# Designing a minibinder for an Azospirillum periplasmic heavy metal sensor

The target is a periplasmic heavy metal sensor from Azospirillum.

Target sequence: MTRTVQRRWPWYLLVASLAGNMLLGGVFAARFFHHPPPPGPEHAVRRFVERASEALPPADSEILRQAFEAERGTLARMGGNMEELQRRLRTAAAAKPFDAEALNQAFETARTTDMELRRQLDAKVIEVLGRMSEEGRRRLVELGPGRPGPRRQP

Starting binder sequence: SFDTYEKFFILYFLTRLYIFLKANNDDDDDDDDELIERTKKAISRLAEELADDDDNFLMVMYILSSL

Structure prediction before any mutation:
Amino acid sequence: MTRTVQRRWPWYLLVASLAGNMLLGGVFAARFFHHPPPPGPEHAVRRFVERASEALPPADSEILRQAFEAERGTLARMGGNMEELQRRLRTAAAAKPFDAEALNQAFETARTTDMELRRQLDAKVIEVLGRMSEEGRRRLVELGPGRPGPRRQP
Amino acid sequence: SFDTYEKFFILYFLTRLYIFLKANNDDDDDDDDELIERTKKAISRLAEELADDDDNFLMVMYILSSL
């Protein structure tokens, strides 16, 4: 790709766009600073519930949706703990001399911090799975990005 | 399509499903055995997909350690 002939024309548009975007970006940035970004892990759980609702029988979808609403606080805290653990693991993995004690502390802190939240979530998940139809449980296996089951034939 | 945290939560949920199915397995029910095996395979596939990054690998090990 060696085309540089049009550089001046797009550059003028880019400069004009950047100037306009700086003004609008300032307005958007002020609004974003007042609105907390969506929590990554809670957003992930919401997407899971949405995908499940599309795949599950309607009654099972409702069971799952009701459980999500009942456990919003617990899921938000677990999501925050999971995000913090991921951050600590990333730091420990990137440490210039590898720091095994930091990694061990990250796992122990996560285990200790999560114990009560995981008990609450495990109890709710077991309740949901027990109320769900067998077909619903079967379909849950297929929700992930890797489709379960045999490969399709060409 | 799927972000990393969505995949972590799906992995967590699948591990809980696996534990549920194992605890409630009726030895005379072949359908339960099939679903248990499919769940285990789904866990393995998702864990492998996530393990392409060192810090994802460690989080995967943490989630799987509850099995």

All structures and binding outcomes here are computational predictions, and none has been measured.

## Helix 1 and the target surface around Asp122 and Phe48

The first mutant, Y12F, removes the hydroxyl from binder Tyr12, which lies against target Met78 and hydrogen-bonds to Asp122. Predicted affinity is lower than for the parent sequence. No reliable binding mode emerges, and since phenylalanine keeps the ring, the missing hydrogen bond is the likely cause.

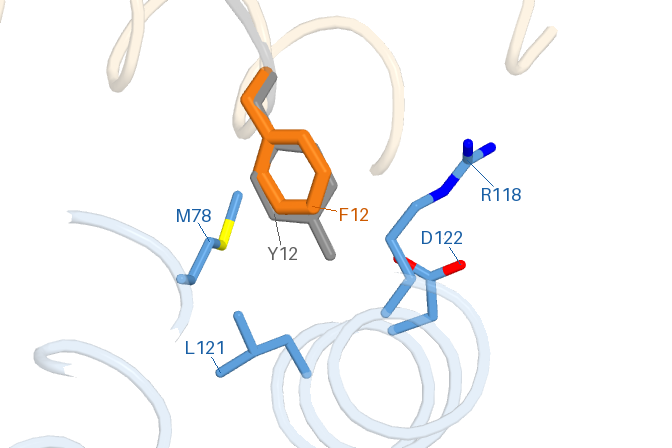
Y12F near target Met78, Arg118, Leu121 and Asp122, with the old side chain in gray, the new one in orange and target residues in blue. Here and below, any dashes link polar atoms that lie close in one sampled model; the text goes by what most predictions agree on, which may be fewer bonds.

F13K replaces a binder ring nestled among target Phe48, Val125, Leu129 and Leu140. The modelled interface deteriorates sharply. The mutant cannot be placed with confidence, probably because burying a charge among nonpolar side chains is costly.

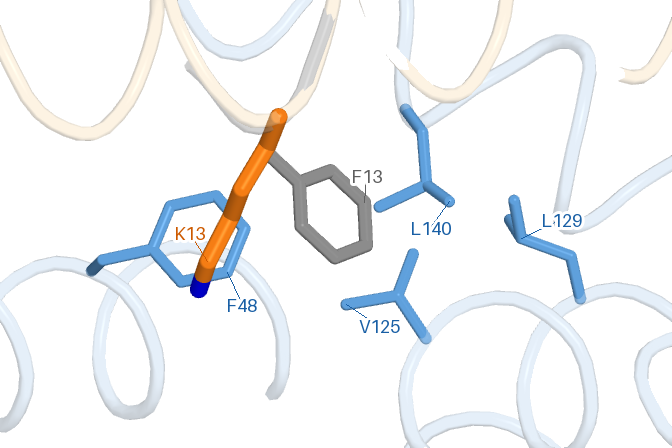
F13K laid onto the parent pose, with target Phe48, Val125, Leu129 and Leu140.

F13M puts methionine into the same cluster. Predicted affinity is essentially unchanged, and the parent sequence stays. Met13 reaches target Phe48 and Val125 but not the two leucines, while contacts elsewhere are both gained and lost. A flexible, nonpolar side chain can apparently stand in for the ring.

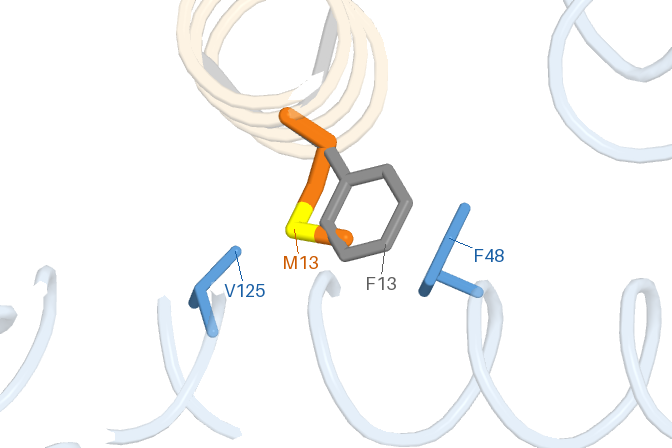
F13M with target Phe48 and Val125, the old binder laid onto the new pose.

Binder Lys7 rests on target Pro145, and K7R exchanges it for another cation. The modelled interaction is about as strong as before, so the change is not kept. Arg7 only grazes the proline; elsewhere, binder Glu49 gains a hydrogen bond to the target's Gly146 backbone and binder Phe8 leaves target Met82. These differences may offset one another.

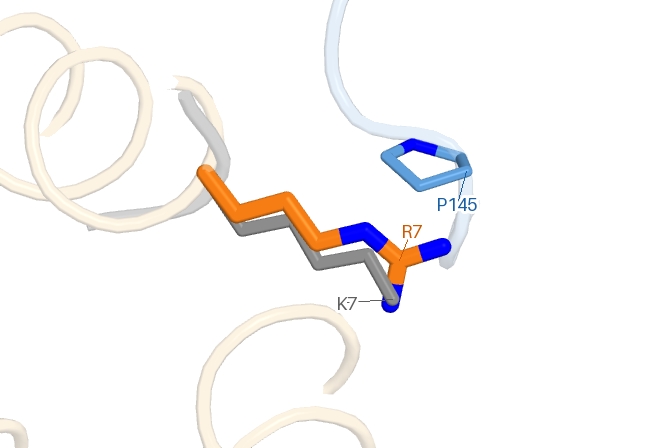
K7R beside target Pro145.

F13Y adds a hydroxyl to the binder ring that meets target Phe48, Val125, Leu129 and Leu140. This is predicted to impair binding, and the mutant's placement is uncertain. The hydroxyl may lack room or a polar partner. Together, the three substitutions suggest that the site wants nonpolar character more than aromaticity.

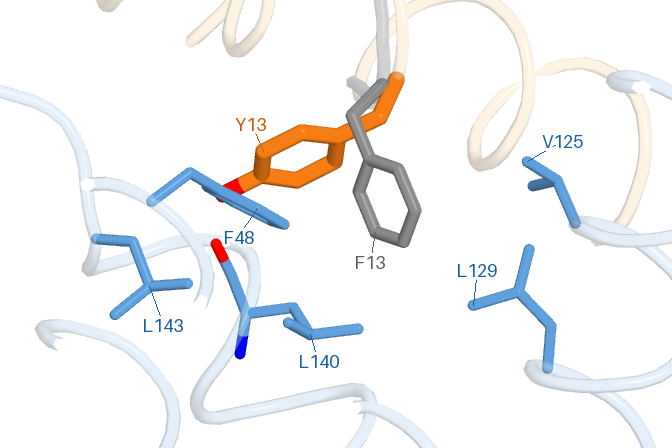
F13Y laid onto the parent pose, with target Phe48, Val125, Leu129, Leu140 and Leu143.

## Helix 3 against target Phe107

Y62Q alters a binder tyrosine that contacts target Leu85, Phe107 and Ala110 and hydrogen-bonds to Asp114 and the Ala110 backbone. The modelled interaction gets weaker, with no dependable pose. Glutamine can form hydrogen bonds too, but it probably cannot match the ring's reach or nonpolar surface.

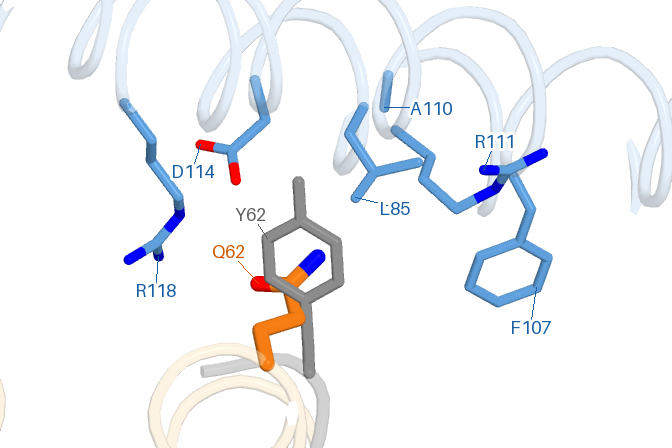
Y62Q among target Leu85, Phe107, Ala110, Arg111, Asp114 and Arg118.

One turn away, binder Leu58 sits against target Leu89 and Phe107. With L58I, predicted affinity is lower, and the model settles on no clear arrangement. The two residues are isomers, so shape is the likely issue: isoleucine branches next to the backbone, which alters its fit and suits a helix less well.

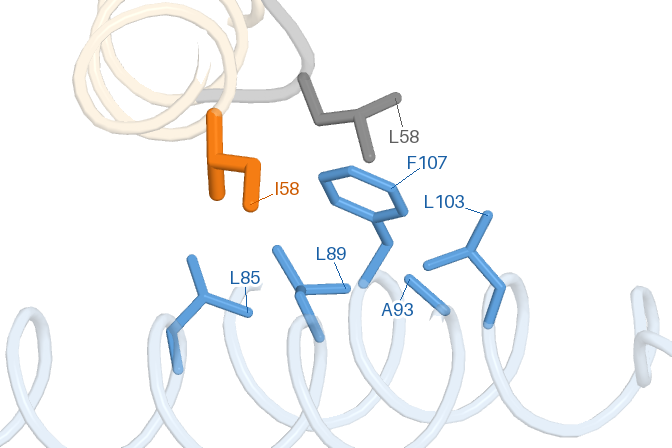
L58I near target Leu85, Leu89, Ala93, Leu103 and Phe107.

## Helices 1 and 2 facing target Asp122 to Pro145

L14Y enlarges a helix 1 residue of the binder that only brushes target Leu140 and Val141. The modelled interface improves, and this mutant becomes the parent sequence. Tyr14 lies against target Phe48, Leu140, Gly144 and Pro145 and hydrogen-bonds to the backbone of Leu140 and Gly144. Binder Ile10 and Ala42 now meet target Pro145, although binder Ser1 and Phe2 lose their contacts. The ring seems to fill unused space while its hydroxyl finds polar partners.

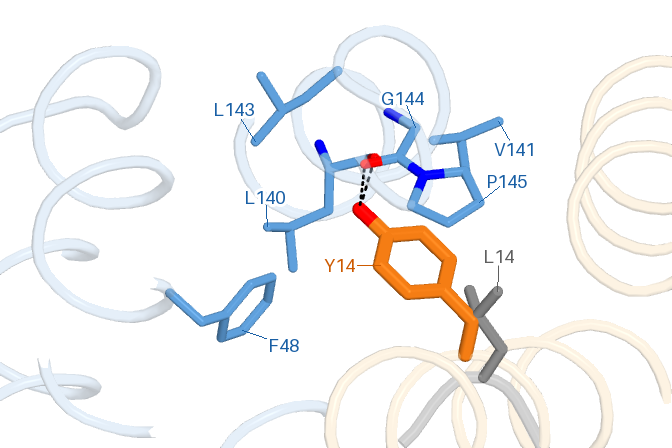
L14Y with target Phe48, Leu140, Val141, Leu143, Gly144 and Pro145.

In binder helix 2, Thr39 makes only glancing contact with target Val141. T39Y is predicted to impair binding relative to the new parent sequence. No trustworthy pose is found, so the cause is unclear, though there may be too little room here for a ring.

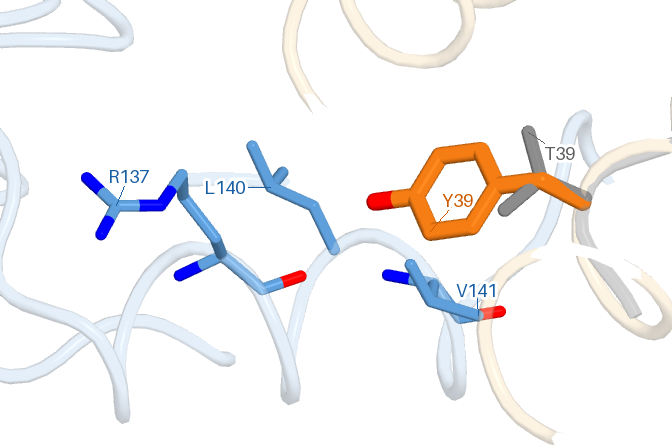
T39Y laid onto the parent pose, with target Arg137, Leu140 and Val141.

R16M removes the charge of binder Arg16, which lies along target Asp122 and Val125 and forms a salt bridge with the aspartate. Predicted affinity is higher, and the change joins L14Y in the parent sequence. The binder shifts, with Met16 touching target Asp122, Val125 and Ile126 and binder Tyr12 reaching Val125. Nonpolar contact appears to be worth more here than the salt bridge, perhaps partly because the arginine lay near the like-charged target Arg118 in the starting design.

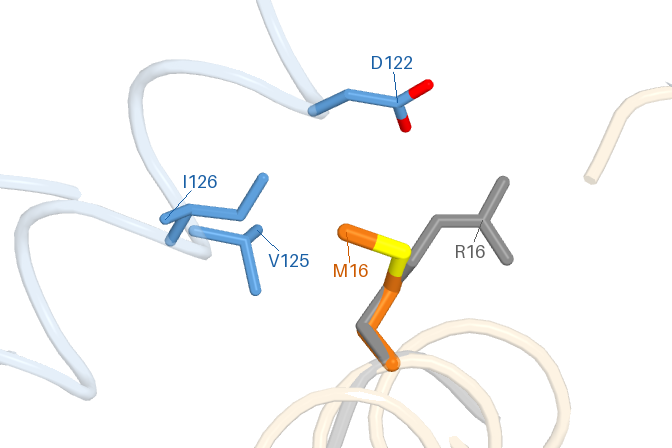
R16M with target Asp122, Val125 and Ile126, the old binder laid onto the new pose.

## Along helices 3 and 1 and at the chain ends

N56L replaces an asparagine in binder helix 3 that, in this parent sequence, just skims target Gln86. The modelled interaction gets weaker. Leu56 finds no lasting partner, and in the shifted pose binder Leu58, Met59 and Tyr62 lose target Leu89, Met82 and Leu85, respectively. The polar residue may help seat the helix.

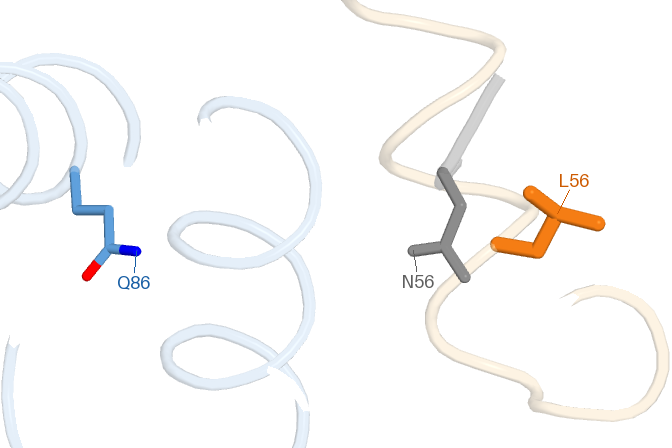
N56L beside target Gln86.

F9L shrinks a helix 1 side chain of the binder that presses on target Val45 and Phe48. Predicted affinity is much lower, and no convincing complex forms in the model. Leucine is also nonpolar, so this site probably depends on the ring's size or flat shape.

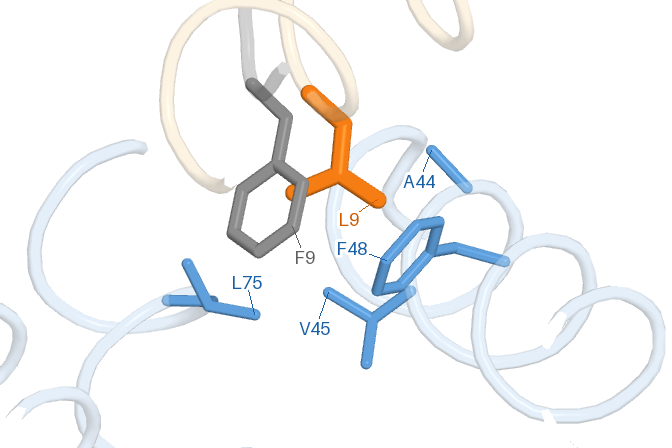
F9L among target Ala44, Val45, Phe48 and Leu75.

Binder Asp54, in helix 3, has no consistent contact with the target. With D54I, the modelled interface deteriorates. Ile54 finds no steady partner either, but the pose moves and helix 3 loses the same contacts as in N56L. The effect is presumably indirect, since aspartate often stabilizes the beginning of a helix and isoleucine does so poorly.

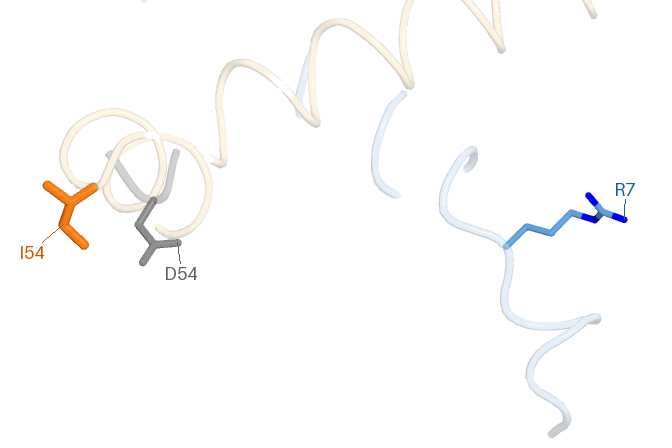
D54I with target Arg7.

L67F changes the binder's C-terminal residue, which also lacks a regular target partner. It is predicted to improve binding greatly and is carried forward with L14Y and R16M. The binder repositions, yet Phe67 makes only faint contact with target Arg118. The contacts do not explain so large a gain.

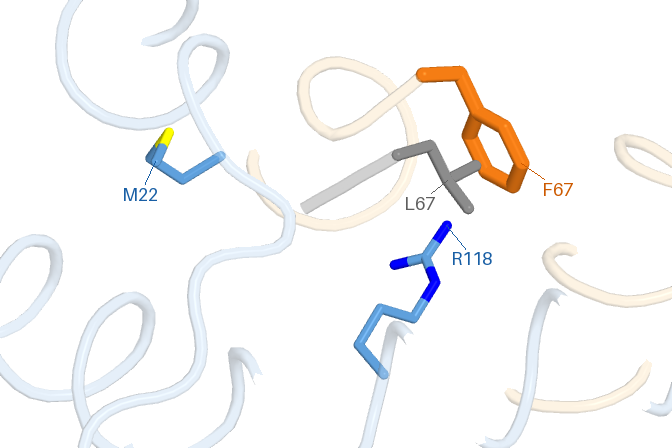
L67F near target Met22 and Arg118.

M59E introduces an acid where binder Met59 meets target Met82, Leu85 and Gln86. The modelled interaction gets far weaker. The binder moves toward the target's N-terminal region, with Glu59 against Gly26 and Ala29, while binder Tyr5, Phe8 and Tyr12 lose target Glu83, Met82 and Arg118, respectively. The largely nonpolar original site probably cannot accommodate a carboxylate.

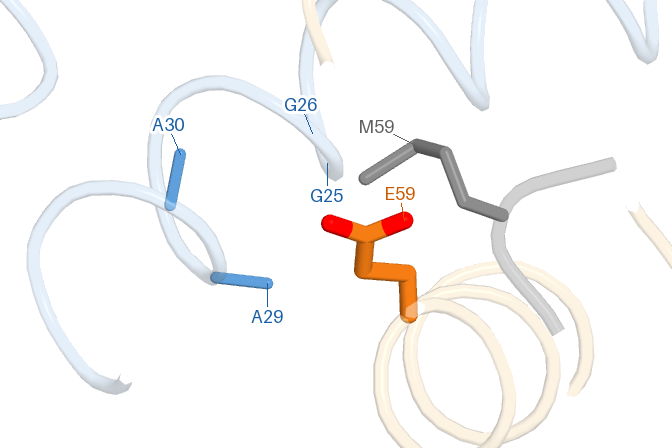
M59E with target Gly25, Gly26, Ala29 and Ala30, the old binder laid onto the new pose.

F2W enlarges binder Phe2, which has no stable target contact in this parent sequence. Predicted affinity holds about level, and the change is not adopted. Trp2 rests on target Arg47 and binder Phe9 gains target Leu75, but binder Tyr5 loses target Pro41. The exchange seems to bring no net benefit.

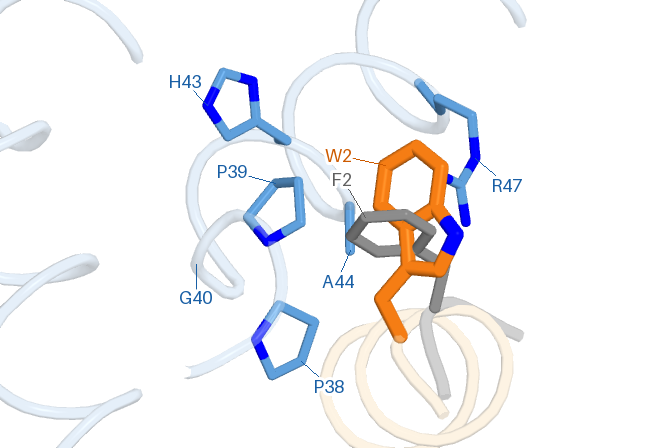
F2W near target Pro38, Pro39, Gly40, His43, Ala44 and Arg47.

## The interface as a whole

The best design is L14Y + R16M + L67F. Its interface is modelled with confidence, and its predicted affinity is much higher than that of the starting binder.

Final binder sequence: SFDTYEKFFILYFYTMLYIFLKANNDDDDDDDDELIERTKKAISRLAEELADDDDNFLMVMYILSSF

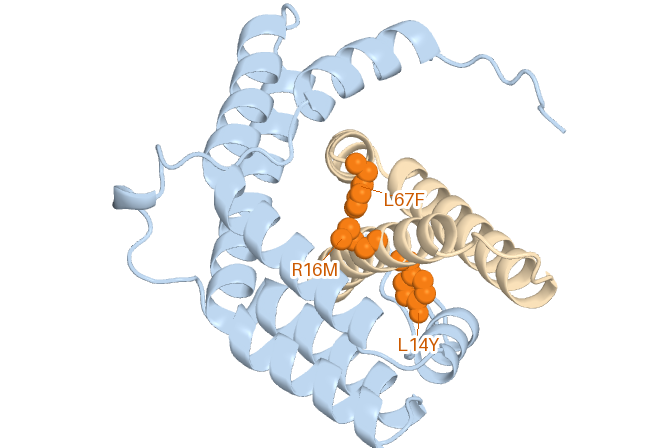
The final complex, with the target in pale blue, the binder in pale orange and the side chains that differ from the start as orange spheres.

The predictions favor a largely nonpolar interface carried by binder helices 1 and 3. In helix 1, position 9 wants phenylalanine against target Val45 and Phe48, and position 13 a nonpolar residue, phenylalanine or methionine, against Phe48 and Val125. Tyrosine suits binder positions 12 and 14, where its hydroxyl reaches target Asp122 and the backbone of Leu140 and Gly144, respectively. At binder position 16, methionine beside target Val125 and Ile126 is preferred to a salt-bridging arginine.

In helix 3, the models favor binder Leu58, Met59 and Tyr62 against the target surface formed by Met82, Leu85, Leu89 and Phe107. They also favor polar Asp54 and Asn56 near the start of that helix, and phenylalanine at position 67, although its role is unexplained.

The predictions argue against a charge at binder position 13 or 59, a hydroxyl on the ring at 13, smaller replacements for Phe9 and Tyr62, isoleucine at 58 and tyrosine at 39. Added nonpolar bulk is no general remedy: it is expected to impair binding at positions 54 and 56, where it finds no target surface to cover.